The binding site on this lactoylglutathione lyase-related lyase from Archaeoglobales is rich in glutamate and aspartate, interspersed with basic and hydrophobic side chains. A binder must cover this mixed surface while compensating the charged groups for the water they lose. The binder here is a 125-residue nanobody. All structures and binding outcomes below come from a structure prediction model, and none from an assay.

Target, possibly one domain of the protein: MGREVEKIDHVVVAVKDAEKAMRFFSELLGIEFDEIGEERNWKFKSYMSPEGLELLVPTSEDSETAKFIEKRGEGLFALSFKVSDAEKIAKKAEEMGIRIIGKIEREGFKEIFLHPKDCFGIQILLTEYKDYHGCTVALAMERKEDKYI

Starting nanobody: EVQLLESGGGLVQPGGSLRLSCAASGRNASTYSMGWFRQAPGKGREFVATIRPFRDITYYGDSVKGRFTISRDNSKNTAYLQMNSLRAEDTAVYYCAALRVYRLGSKVLLRPRYWGQGTQVTVSS

Predicted structure:
């Protein structure tokens, strides 16, 4: 029996200064972040930890991330659920009157964004991937210089 | 983006000591773990030691435990490797690294991101 939703996958925090935020969470919780890179369509830079914490920093004042920070301050921006079929759930969401903001799609990974005003003030992400850690895609992709001890 | 400036290598007799330094600068440099790997002639790079940012959590390679001590001065963003009781088999090029360190259950994953140019350490009579 397959589940439509497996788990909460990651949470997204919008911040003004990535270096400051990474220092804070490293000192408090002992976690480290990998730099995922820049999303040009949505105009943010992303940093991800294997524990499921993502930091977004706006790369433009007109980005949704920047507007969120201006209006509400730094804080929880989105909540991701790992799902088996993001498109199927997105279609159900539209039938329920929930607006789709957009999506990110690449090989083996899909994430569909639901509008926060239609979701109790929460931007819900429907995150679909085949491998173990979609929230840590950069970490899950082994690199030649990686070493286990 | 992260630059590593290394110093402190040289020639030393068996049983002697050396201290290596590595100063980090550049974007987000203060958020990286710092550490050393070494490479003896004809061999791959071997992990030596690392220290996490902000918290004094350290990891050591089995061959250097008890002899080497890694430390960090956060105000200078500089790591130090104190190498005591040196042996001939410690002869290698020592590379400072800025790396990410992840605890995954019982395993620790080291992911180097930036490398220094390397410093020769030679232990011989």
């Amino acid at each position: 029996m397959g589940r439509e939703v497996e788990k909460i996958d990651h949470v997204v925090v919008a911040v003004k200064d990535a270096e400051k935020a990474m220092r804070f969470f490293s000192e408090l919780l002992g976690i480290e972040f990998d730099e995922i890179g820049e999303e040009r369509n949505w105009k943010f830079k992303s940093y991800m930890s294997p524990e499921g914490l993502e930091l977004l920093v706006p790369t433009s004042e007109d980005s949704e991330t920047a507007k969120f920070i201006e209006k509400r301050g730094e804080g929880l921006f989105a909540l991701s659920f790992k799902v088996s079929d993001a498109e199927k759930i997105a279609k159900k969401a539209e039938e329920m009157g929930i607006r789709i903001i957009g999506k990110i799609e690449r090989e083996g990974f899909k994430e569909i964004f639901l509008h926060p005003k239609d979701c109790f003030g929460i931007q819900i992400l429907l995150t679909e991937y085949k491998d173990y850690h979609g929230c840590t895609v950069a970490l899950a992709m082994e690199r030649k210089e990686d070493k286990y001890i | 983006e992260v630059q590593l400036l290394e110093s402190g290598g040289g020639l030393v007799q068996p049983g002697g000591s050396l201290r290596l330094s590595c100063a980090a600068s550049g974007r987000n440099a203060s958020t990286y773990s710092m550490g050393w790997f070494r490479q003896a002639p004809g061999k791959g790079r071997e992990f030596v030691a690392t220290i996490r940012p902000f918290r004094d959590i350290t990891y050591y390679g089995d061959s250097v435990k008890g002899r080497f001590t890694i430390s960090r001065d956060n105000s200078k963003n500089t790591a130090y490797l104190q190498m005591n009781s040196l042996r001939a088999e410690d002869t290698a090029v020592y590379y400072c690294a800025a790396l990410r360190v992840y605890r995954l259950g019982s395993k620790v994953l080291l992911r180097p991101r930036y490398w220094g140019q390397g410093t020769q350490v030679t232990v011989s009579s």

Residues are numbered sequentially along each chain, not by an antibody scheme. Each step mutates the reference, the best nanobody so far, and is compared with it.

## Step 1: Ser33

Serine 33 to glutamate replaces a CDR1 residue that hydrogen-bonds to target Glu32. The mutation is predicted to be damaging. The model finds no reliable binding arrangement, plausibly because two carboxylates would now face each other.

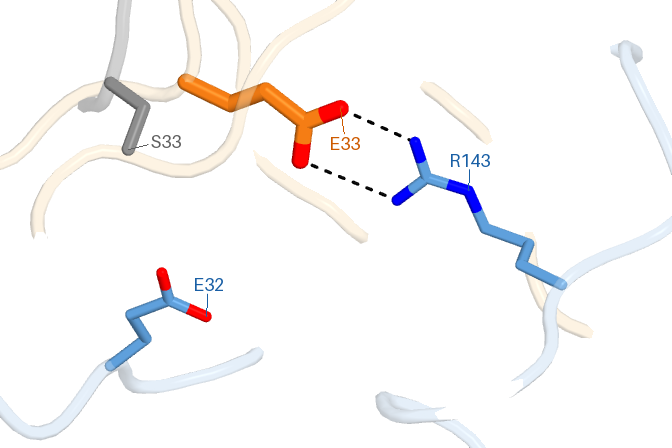
Serine 33 to glutamate near target Glu32 and Arg143, with the old side chain gray, the new one orange and target residues blue. Only one of the repeated predictions is pictured each time, with dashes for its possible hydrogen bonds; the text follows the consensus of the predictions, so the two can differ.

## Step 2: Arg103

Arginine 103 to asparagine changes a CDR3 residue with no consistent target contact. The variant is more likely to bind, by the model, and becomes the reference. Asn103 only grazes target Glu51, but binder Arg100 gains a salt bridge to target Glu32, so the benefit may be indirect.

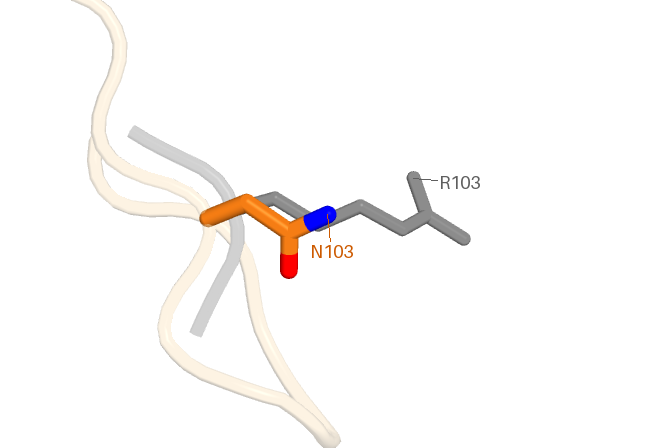
Arginine 103 to asparagine, with no target residue near enough to draw.

## Step 3: Arg113

Binder Arg113, in CDR3, forms a salt bridge with target Asp34 and lies near the like-charged target Arg143. Arginine 113 to glutamate is computed to be unfavorable. The nanobody is no longer placed with confidence; repulsion from Asp34 may outweigh any attraction to Arg143.

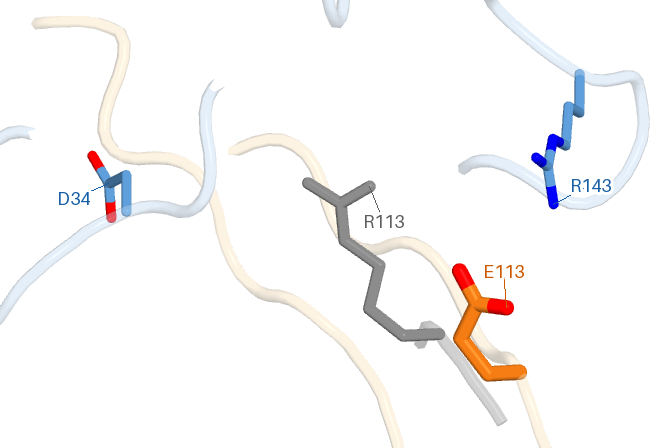
Arginine 113 to glutamate, with target Asp34 and Arg143.

## Step 4: Arg111

Arginine 111 to leucine alters a CDR3 residue that pairs with target Asp146, hydrogen-bonds to the target backbone at Ala138 and Met141, and rests against target Arg143 despite their like charges. By the model, this variant is less likely to bind. No dependable complex emerges, probably because leucine's side chain can supply none of those polar bonds.

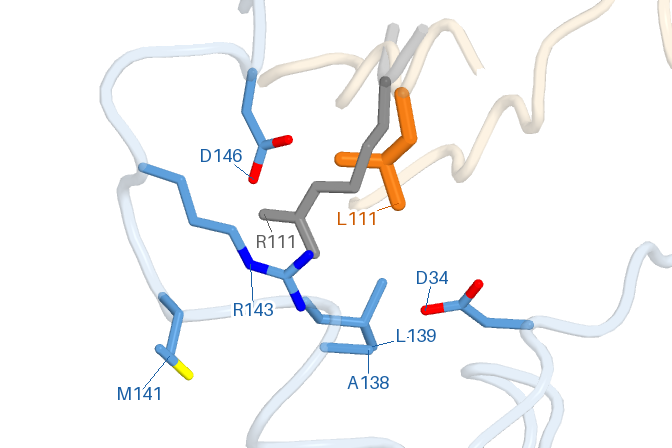
Arginine 111 to leucine, with target Ala138, Met141, Arg143 and Asp146.

## Step 5: Arg27

Arginine 27 to phenylalanine removes a CDR1 positive charge close to target Lys45. The change is predicted to be damaging. Phe27 finds no lasting partner, while binder Arg55 loses contacts with target Leu28 and Gly30, and binder Arg100 stops packing against target Glu32. Relieving an apparent repulsion seems to unsettle the other loops.

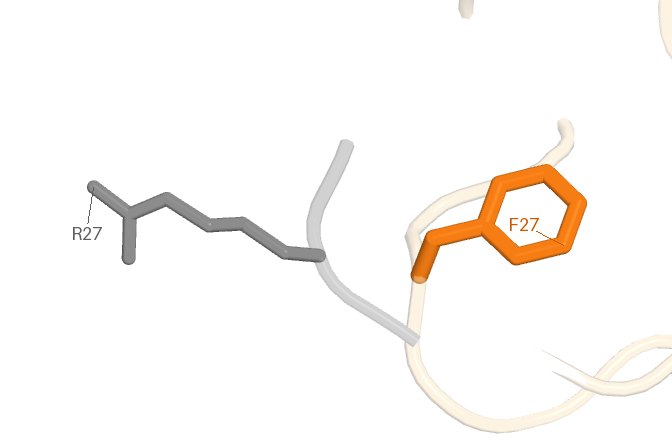
Arginine 27 to phenylalanine, with the old binder laid onto the new pose and no target residue within drawing range.

## Step 6: Arg113

Arginine 113 to valine puts a neutral residue in place of the one that pairs with target Asp34 near target Arg143. The computed effect is unfavorable. Val113 makes no stable contact, and binder Asn28 and Arg55 each lose one. Together with step 3, this suggests that the arginine is worth its proximity to another positive charge.

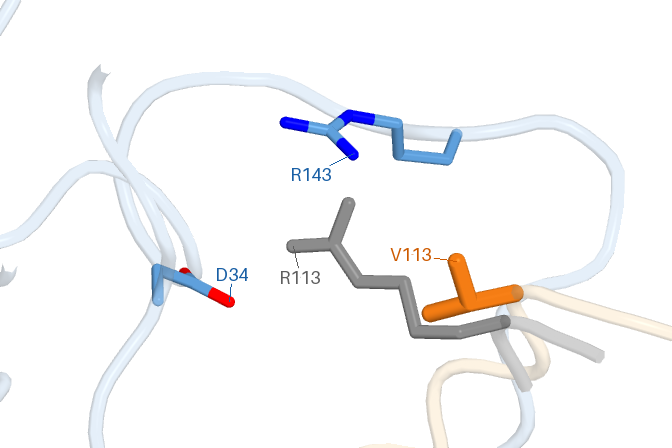
Arginine 113 to valine, with target Asp34 and Arg143.

## Step 7: Arg111

Arginine 111 to serine shortens the side chain that reaches target Ala138, Met141, Arg143 and Asp146. The model rates binding as less likely. Ser111 makes only a hydrogen bond to Asp146, and gains elsewhere, including a salt bridge from binder Arg27 to target Glu35, do not compensate. Since leucine also falls short, the position probably needs arginine's reach and charge.

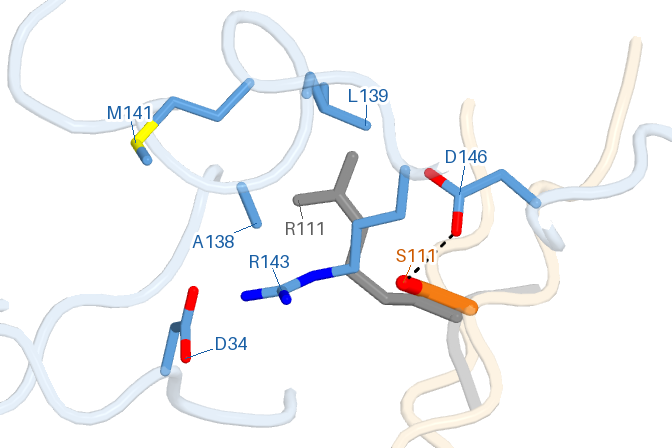
Arginine 111 to serine, with target Ala138, Met141, Arg143 and Asp146.

## Step 8: Leu104

Leucine 104 to isoleucine moves the branch point of a CDR3 side chain lying against target Leu139. This is predicted to be advantageous, and it joins Asn103 in the reference. Ile104 meets target His133, while target Glu32 gains packing from binder Arg52 and loses its salt bridge to binder Arg100. With hydrophobicity nearly unchanged, shape is the likely cause.

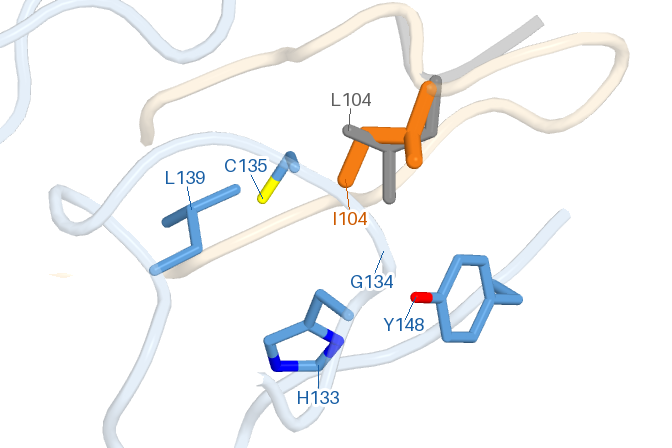
Leucine 104 to isoleucine, with target His133, Cys135 and Leu139.

## Step 9: Thr31

Threonine 31 to tryptophan enlarges a CDR1 residue that sits against target Met22. The variant is far less likely to bind, by the model. It has no well-defined docking position, suggesting that the indole ring cannot fit against this target helix.

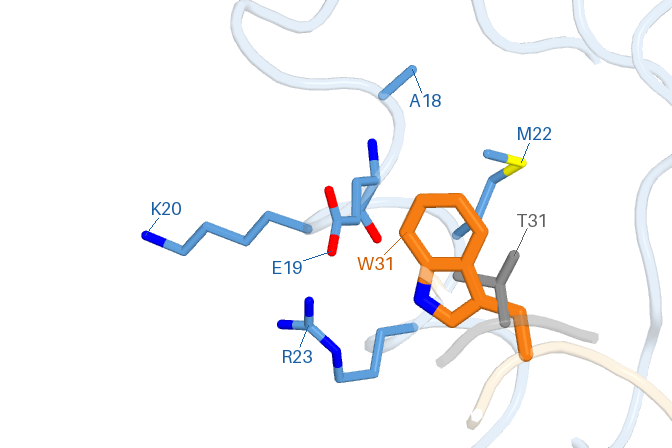
Threonine 31 to tryptophan, with target Glu19, Met22 and Arg23.

## Step 10: Tyr102

Tyrosine 102 to histidine exchanges a CDR3 ring that touches target Glu32, Phe33, Asp34, Pro50 and Leu139 and hydrogen-bonds to the Asp34 backbone. The mutation is computed to be strongly favorable and is carried into the reference. His102 stays against Glu32 and Pro50 and now hydrogen-bonds to the Asp34 side chain. Binder Leu109 and Arg111 add packing against target His133 and Asp146, respectively, although binder Arg52 loses its packing against Glu32. The smaller, more polar ring probably suits these acidic neighbors better, even though it touches fewer residues.

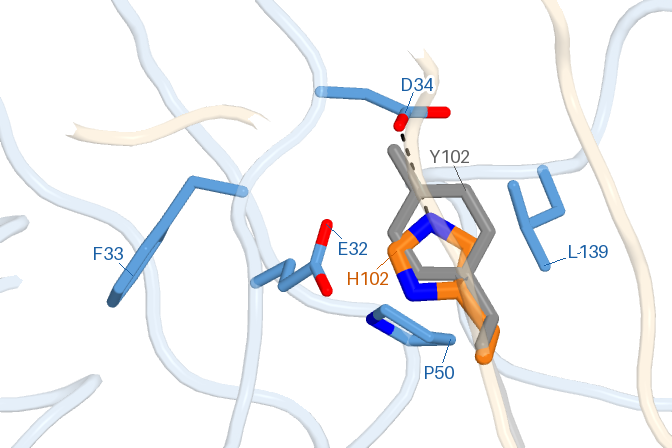
Tyrosine 102 to histidine, with target Glu32, Phe33, Asp34, Pro50 and Leu139.

## Step 11: Leu110

Binder Leu110, in CDR3, bonds backbone to backbone with target Lys147 and leans on target Ile149. Leucine 110 to glutamate is predicted to be severely damaging. The model cannot settle on a complex. A carboxylate beside Ile149 would be costly to bury and may disrupt the backbone pairing.

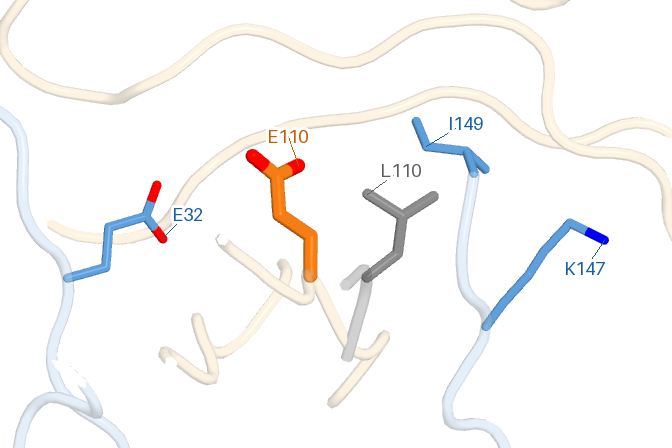
Leucine 110 to glutamate, with the variant laid onto the earlier pose beside target Glu32, Lys147 and Ile149.

## Step 12: Thr31

Threonine 31 to asparagine puts an amide at the contact with target Met22. The result is computed to be unfavorable. Asn31 turns to the backbone of target Glu19 and to target Arg23, and binder Asn28 also leaves Met22. Its new hydrogen bond apparently does not repay the lost packing against methionine.

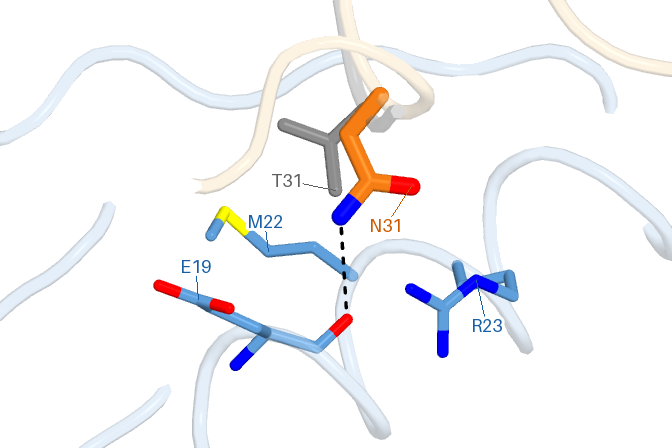
Threonine 31 to asparagine, with target Glu19, Met22 and Arg23.

## Step 13: Ser30

Serine 30 to threonine adds a methyl group to a CDR1 residue hydrogen-bonded to target Glu19. It is predicted to be tolerated, with no clear gain, so the reference keeps serine. Thr30 makes the same bond, suggesting that the hydroxyl is what counts.

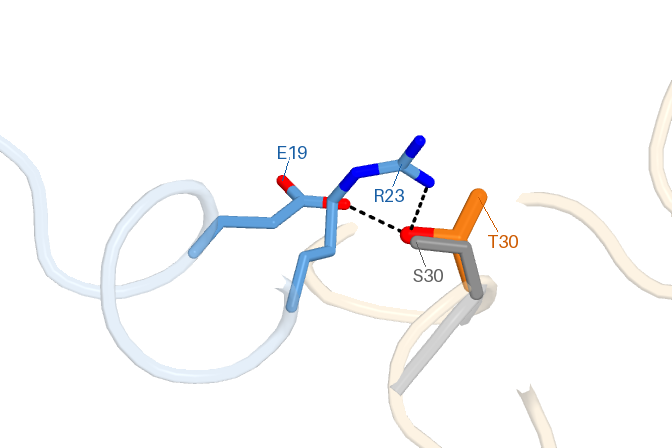
Serine 30 to threonine, with target Glu19 and Arg23.

## Step 14: Tyr32

Tyrosine 32 to asparagine replaces the CDR1 ring that hydrogen-bonds to target Glu35. By the model, binding becomes much less likely. Asn32 holds no persistent contact, probably because it is too short to reach the carboxylate. New contacts from binder Ser30 and Thr31 to target Arg23 do not offset the loss.

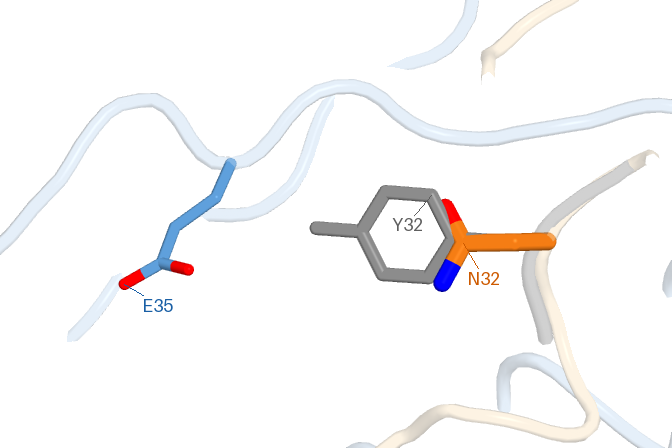
Tyrosine 32 to asparagine, with target Glu35.

## Step 15: Ser33

Serine 33 to glycine deletes the side chain that hydrogen-bonds to target Glu32. The predicted effect is damaging. Gly33 does not engage the target, binder Arg55 loses its bonds to the target backbone at Glu27 and Leu28, and binder Phe47 leaves target Lys147. With step 1, this points to a need for a small, neutral hydrogen-bond donor.

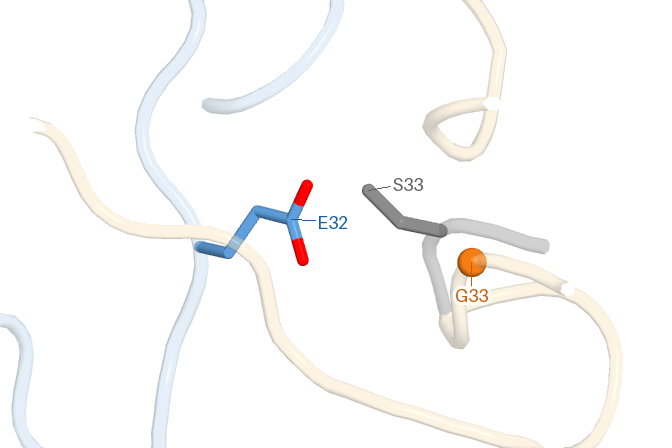
Serine 33 to glycine, with target Glu32.

## Step 16: Pro112

Proline 112 to arginine changes a CDR3 residue resting on target Glu145. It is computed to be highly unfavorable. Arg112 forms a salt bridge with Glu145, but the nanobody shifts and loses contacts with target Met22, His133 and Met141. Proline's rigidity may hold CDR3 in a shape that matters more than the added charge pair.

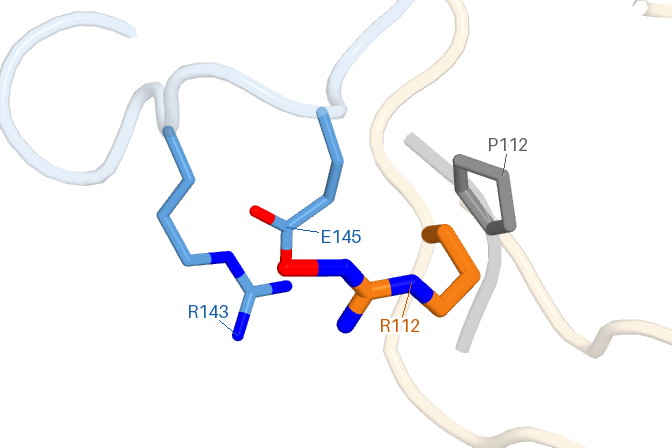
Proline 112 to arginine, with target Arg143 and Glu145.

## Step 17: Val108

Valine 108 to isoleucine extends a CDR3 residue that both packs and pairs its backbone with target Ile149. The variant is about as likely to bind, by the model, and the reference retains valine. Ile108 preserves both interactions, so the extra carbon appears to add little.

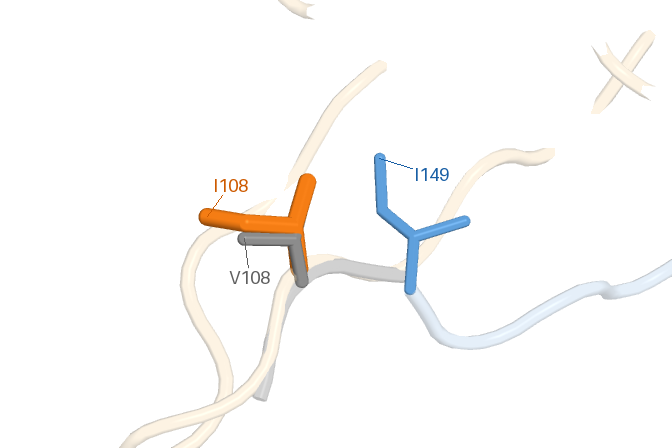
Valine 108 to isoleucine, with target Ile149.

## The resulting design

The best design is the reference from step 10, combining arginine 103 to asparagine, leucine 104 to isoleucine and tyrosine 102 to histidine. By the model it is far more likely to bind than the starting nanobody, and its interface is predicted with confidence. In this complex, binder Ile104 lies against target Pro50, Cys135 and Leu139.

Final nanobody: EVQLLESGGGLVQPGGSLRLSCAASGRNASTYSMGWFRQAPGKGREFVATIRPFRDITYYGDSVKGRFTISRDNSKNTAYLQMNSLRAEDTAVYYCAALRVHNIGSKVLLRPRYWGQGTQVTVSS

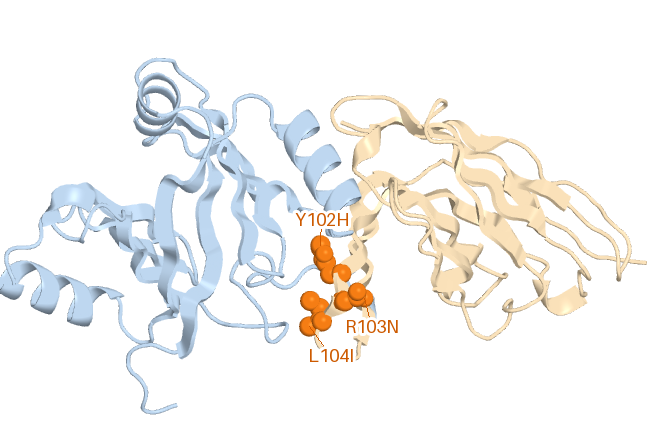
The final complex, with the target pale blue, the binder pale orange and side chains that differ from the start as orange spheres.

## What the target asks of a binder

The predictions favor a CDR3 whose backbone pairs with the target strand at Lys147 and Ile149, with valine or isoleucine at binder position 108, leucine at 110 and proline at 112. They also favor histidine at 102, asparagine over arginine at 103, and isoleucine at 104. Arginine is preferred at 111, where it reaches target Asp34 and Asp146, and at 113, although that residue's salt bridge is absent from the final complex.

In CDR1, the predictions favor hydroxyl groups facing target glutamates: serine or threonine at 30 for Glu19, tyrosine at 32 for Glu35, and serine at 33 for Glu32. A compact threonine at 31 suits target Met22. Binder Arg52, Phe54 and Arg55 in CDR2 also line the interface but are untested.

The model disfavors glutamate at binder positions 33, 110 and 113, bulk or an amide at 31, and trading Pro112 for a salt bridge. It also disfavors every tested replacement of binder Arg27, Arg111 and Arg113, so a nearby like charge is not sufficient reason to remove an arginine.